# Shaping a nanobody against a bacterial cytoplasmic protein

The target was a bacterial cytoplasmic protein, possibly a single domain of it: MNKIAFFAFKEEPMCFIHVLLNALDAAEKGLEVKVVLEGASTKLIPELFSEKSVLYNLFQKCLEKNLIAGVCKACAQKMGTLEVAKEKGLEILEDMYGHAGMANFIKKGYTIITL

The starting binder was a nanobody (VHH): QVQLQESGGGLVQAGGSLRLSCAASGNDVRLGPVGWYRQAPGKERELVASINRYGFANYADSVKGRFTISRDNAKNTVYLQMNSLKPEDTAVYYCAARVYILDSSGYYTYDPYDYWGQGTQVTVSS

The site centred on target residues K86 to D95, which ran from a helix into a loop containing E91 and L93. Nearby lay the target's loop residues N66, I68, A69 and Y110, helix residues N104, F105 and K108, and charged strand residues K3, E32 and K34.

Every structure and binding effect described here was predicted by computation, not measured. Residues are numbered sequentially along each chain, without an antibody scheme. A script made each candidate by changing the best design so far, and all changes were in the binder.

## The CDR2 edge and the CDR3 loop

The first candidate carried N58E in CDR2, where the asparagine lay against target K88 and hydrogen-bonded to its backbone. The change was predicted to be very harmful. No reliable pose emerged, so any reason is tentative, but a longer, charged glutamate may have been unable to reproduce the amide's bond.

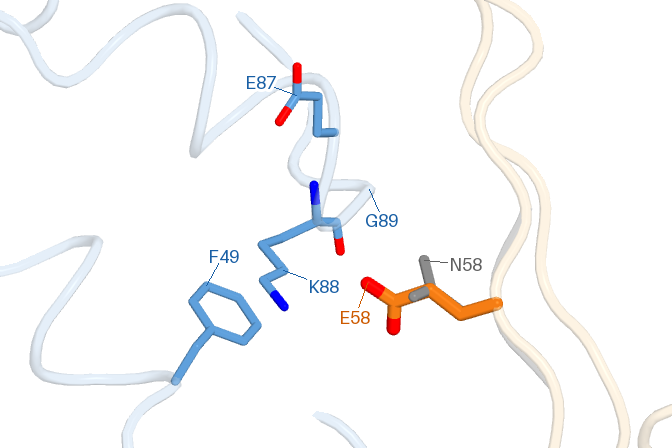
N58E overlaid on the earlier pose, with the old side chain in gray, the new one in orange, and target residues including E87, K88 and G89 in blue. Only one of the repeated predictions is pictured each time, with dashes for its possible hydrogen bonds; the discussion ignores those that don't recur across predictions.

D103T replaced a CDR3 aspartate that had no lasting contact with the target. It too was predicted to be very harmful, and the binder could not be placed with confidence. Contacts did not explain this, though the aspartate may have supported the loop's shape.

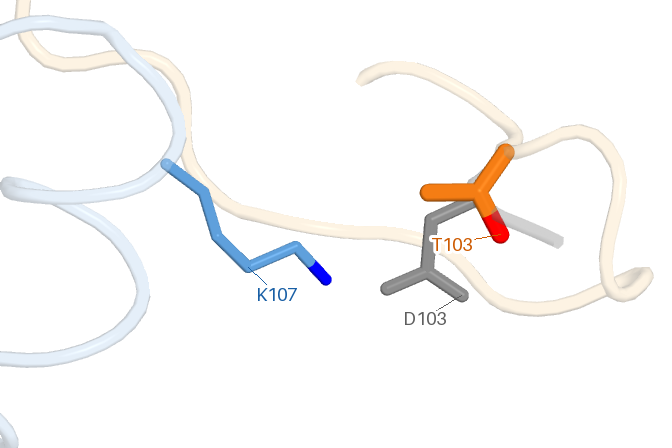
D103T overlaid on the earlier pose, near target K107.

Y113Q removed a CDR3 ring that only grazed target E32 and Y110. This change was predicted to be helpful and was carried forward. The glutamine brushed the same residues and target K3, while binder R98 lost a bond to the backbone of target N66. With no firm contact gained, one inference is that a smaller polar side chain suited this charged patch.

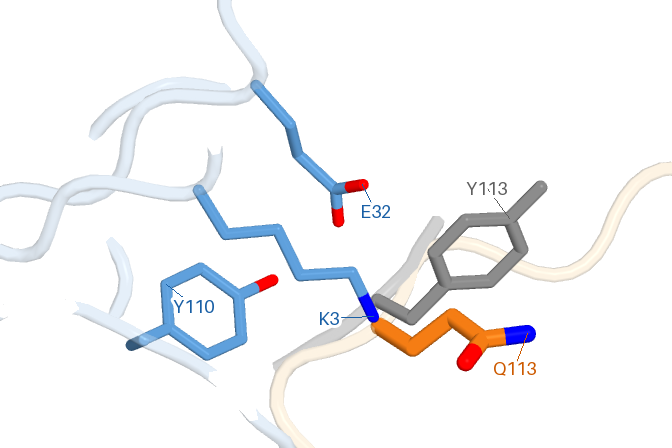
Y113Q beside target K3, E32 and Y110.

## Along the target's K86 to L93 stretch

Y100W enlarged a CDR3 tyrosine that hydrogen-bonded to target E91. The predicted effect was very harmful. Tryptophan still bonded to E91, so the contacts offered no clear explanation. Its larger ring may have fitted poorly in these surroundings.

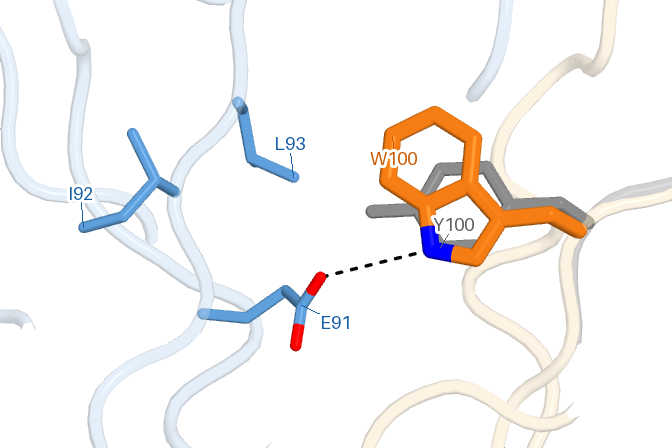
Y100W beside target E91, I92 and L93.

In CDR2, Y54E replaced a ring that rested on target K86 and I92. The change was predicted to be very harmful, leaving no trustworthy pose. A glutamate near a lysine can look attractive, but this version of the binder may have depended on the ring's packing.

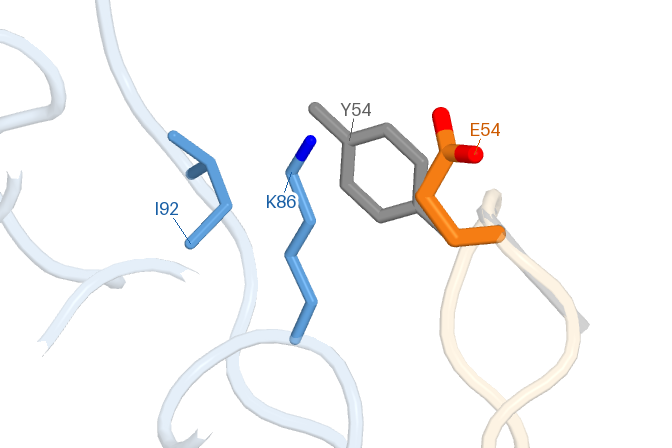
Y54E overlaid on the earlier pose, with target K86 and I92.

G32Y added a ring at a CDR1 glycine that only skimmed target E91. This was also predicted to be very harmful, and the complex could not be modelled confidently. Glycine takes little room and allows unusual backbone angles, either of which might have mattered.

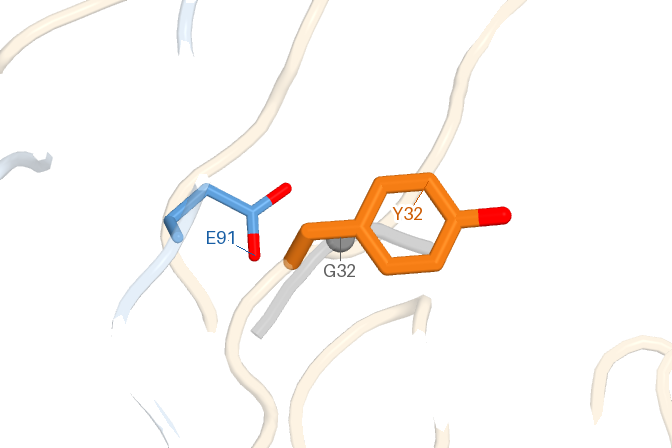
G32Y overlaid on the earlier pose, with target E91.

F56Y added a hydroxyl to the CDR2 phenylalanine lying against target K86 and E87. The addition was predicted to be very harmful. Without a dependable pose the cause remained unclear, although a hydroxyl can be costly if it is buried without a partner.

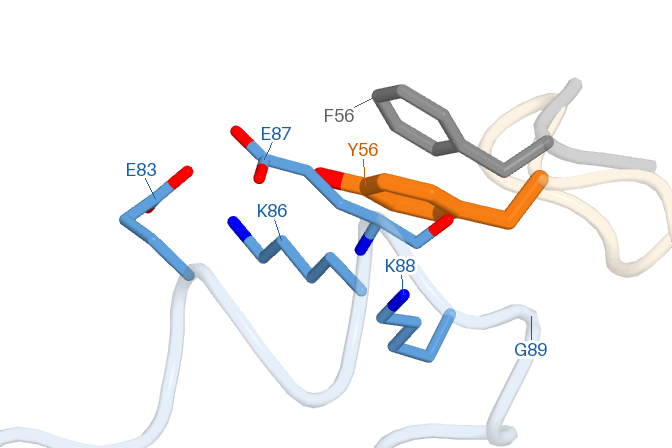
F56Y overlaid on the earlier pose, near target E83, K86, E87 and K88.

The next candidate combined V29I + P33L + Y54Q + N58D. Binder V29 had no stable contact, P33 rested on target E91, Y54 on target K86 and I92, and N58 bonded to the backbone of target K88. Together the changes were predicted to be very harmful.

The backbone of L33 now bonded to target E91, but Q54 kept only target K86, and neither I29 nor D58 held a contact. Binder R98 and D114 also lost bonds to target N66. Loosening in both CDR2 and CDR3 plausibly outweighed the gains, though no single change could be blamed.

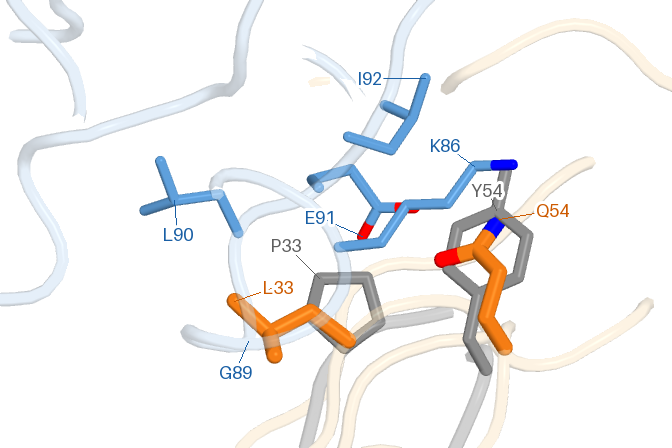
Y54Q and P33L with target K86, E91 and I92.

## Around target E91 and the charged strands

P33L + Y54E + Y110F + Q113D involved all three loops. P33 had touched target E91, and Y54 target K86 and I92. Binder Y110 had bonded to the backbone of target A69 and leaned on target E91 and L93, while Q113 only brushed its neighbours. The combination was predicted to be helpful, and all four changes entered the best design so far.

D113 formed a salt bridge with target K3 and a hydrogen bond with target Y110, despite the like charge of target E32 nearby. F110 gave up the A69 bond but extended its packing to target F105. L33 bonded through its backbone to target E91, and E54 rested on target K86. The new contacts may have offset Y54E, which alone had been predicted to be very harmful, but the credit belonged to the set.

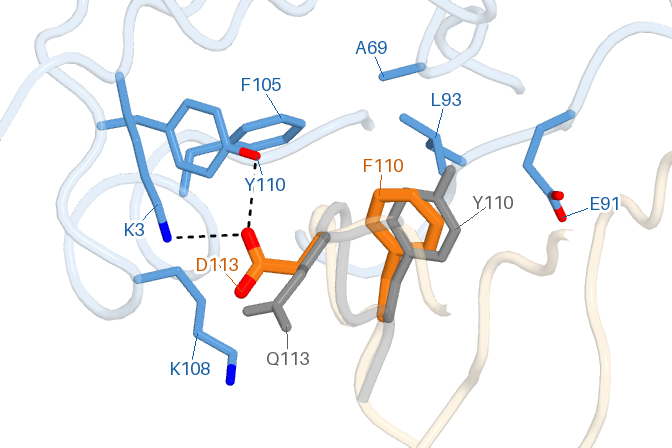
Y110F and Q113D among target K3, A69, L93, F105 and Y110.

G32Y was tried on this new background, where the glycine still only skimmed target E91. Again the prediction was very harmful. The tyrosine lay against E91, but binder L33 and Y100 lost their hydrogen bonds to that residue, and binder N52 lost its bond to the backbone of target L90. The ring probably crowded this network.

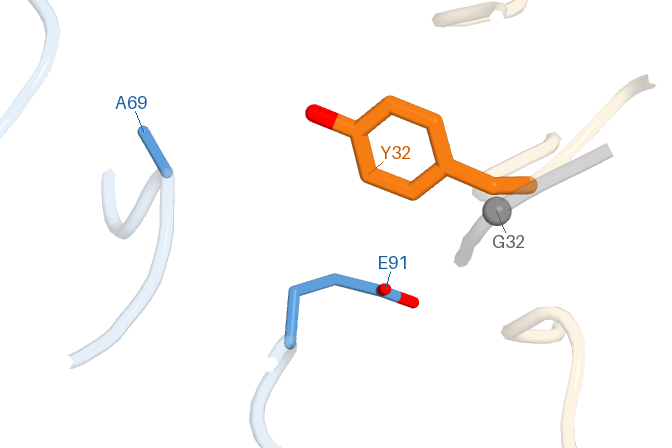
G32Y beside target A69 and E91.

Another candidate carried L33M + R98L + F110H + D111N. L33 had bonded to target E91, and R98 to target N66 and the backbones of N66, I68 and A69. F110 had covered target E91, L93 and F105, and D111 had paired with target K108. This set was predicted to be very harmful.

M33 kept its backbone bond, but L98 merely rested on target E91 and N111 lost the salt bridge. H110 still touched target L93 and F105 and made a backbone bond to target N104. Losing arginine's hydrogen bonds and aspartate's charge was a plausible cost, though neither was tested alone.

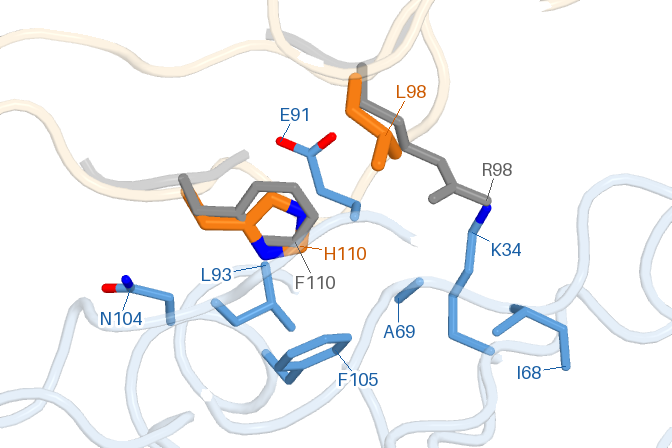
F110H and R98L among target K34, I68, A69, E91, L93 and F105.

D113F replaced the aspartate that linked target K3 and Y110. It was predicted to be harmful. Phenylalanine lay against target E32 and made neither link, and binder P112 lost its backbone bond to target K34. Like Y113Q, this suggested that the position suited a small polar group better than a ring.

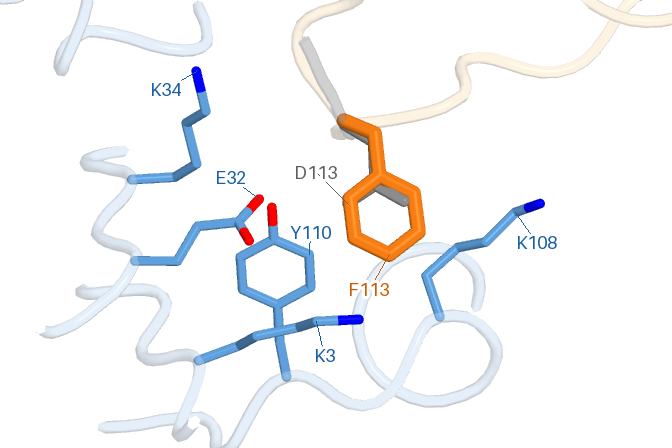
D113F near target K3, E32, K34 and Y110.

F110R put a flexible, charged side chain in place of the ring covering target E91, L93 and F105. The modelled effect was harmful. Arginine bonded to the backbone of target A69 but lost the ring's packing, probably a poor trade on a partly hydrophobic surface.

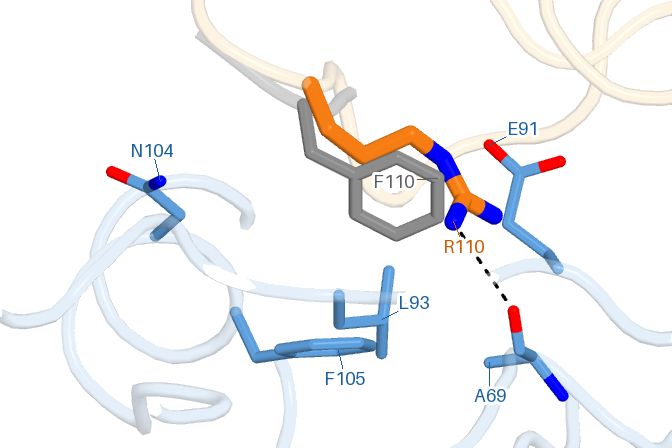
F110R with target A69, E91, L93 and F105.

## From target K86 to D95

E54Q removed the charge from the CDR2 residue resting on target K86. The change was predicted to be harmless, with no clear gain, so E54 stayed. Glutamine made the same contact, suggesting that the negative charge contributed little.

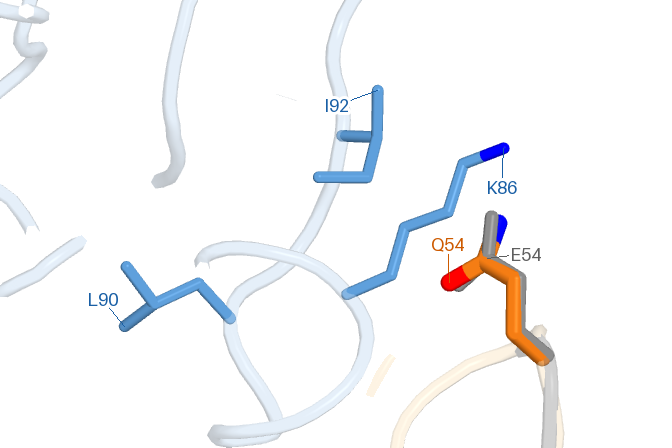
E54Q beside target K86, L90 and I92.

Y100W was then revisited, at a tyrosine that now both touched and hydrogen-bonded to target E91. This time it was predicted to be helpful, and it was kept. Tryptophan preserved the bond and spread onto target L93 and D95, while binder F110 gained contact with target A69 and a backbone bond to target D95.

Since the earlier attempt, binder positions 33, 54, 110 and 113 had changed. Together they may have let the larger ring settle differently, a reminder that a change's value depends on its surroundings.

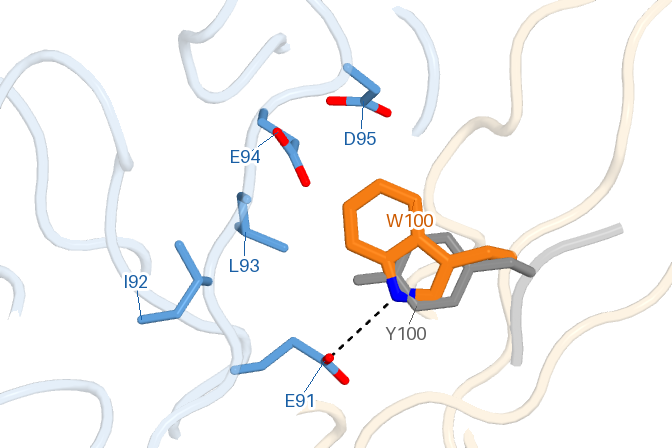
Y100W along target E91 to D95.

R53A trimmed a CDR2 arginine that formed salt bridges with target E91 and E94 and bonded to the backbone of target I92. It was predicted to be harmless but no better, and R53 remained. Alanine held no lasting contact. Perhaps the arginine's bonds had only just repaid the cost of immobilising it and stripping away its water.

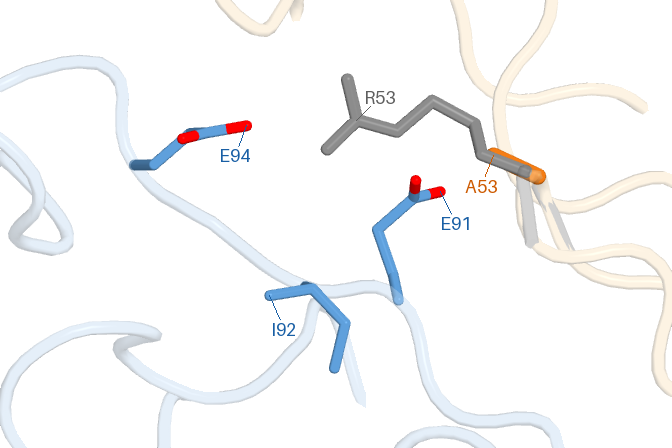
R53A near target E91, I92 and E94.

F110N replaced the ring that now lay across target A69, E91, L93 and F105. The change was predicted to be harmful. Asparagine retained only contact with target L93 and a backbone bond to target N104, and binder W100 lost contact with target D95. The phenylalanine seemed both to cover the patch and to support the tryptophan.

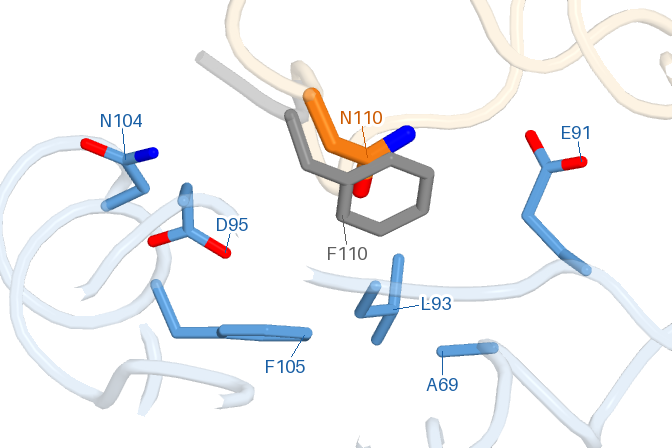
F110N among target A69, E91, L93, D95, N104 and F105.

## The whole interface

The best design overall carried P33L + Y54E + Y100W + Y110F + Y113D and was predicted to be far better than the start, with a confidently modelled interface.

Its sequence was: QVQLQESGGGLVQAGGSLRLSCAASGNDVRLGLVGWYRQAPGKERELVASINREGFANYADSVKGRFTISRDNAKNTVYLQMNSLKPEDTAVYYCAARVWILDSSGYYTFDPDDYWGQGTQVTVSS

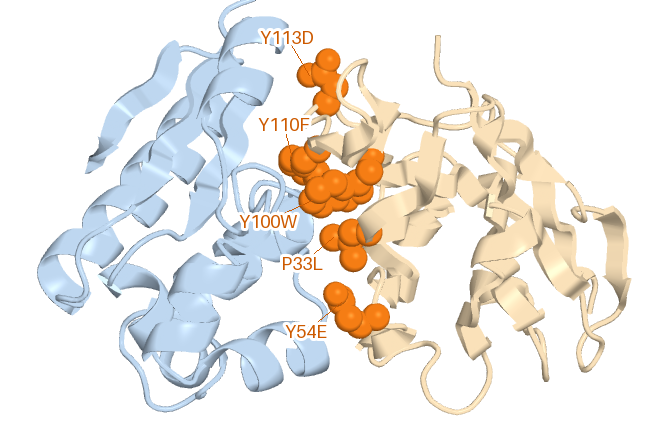
The final complex, with the target in pale blue, the binder in pale orange, and side chains that differ from the start as orange spheres.

The predictions favored an interface carried largely by CDR3. At binder position 110, phenylalanine over target L93 and F105 did better than arginine or asparagine. Tryptophan was preferred at 100, though only after other positions had changed. Position 113 suited a small polar residue, with aspartate reaching target K3 and Y110. Binder R98, D111 and D114 supplied further polar links, whose separate worth was untested.

In CDR1 and CDR2, the predictions favored keeping G32, F56 and N58, whereas the charges of R53 and E54 each appeared dispensable where tested. They argued against bulk at binder position 32, a hydroxyl at 56, an acid at 58, threonine in place of D103 and an aromatic ring at 113.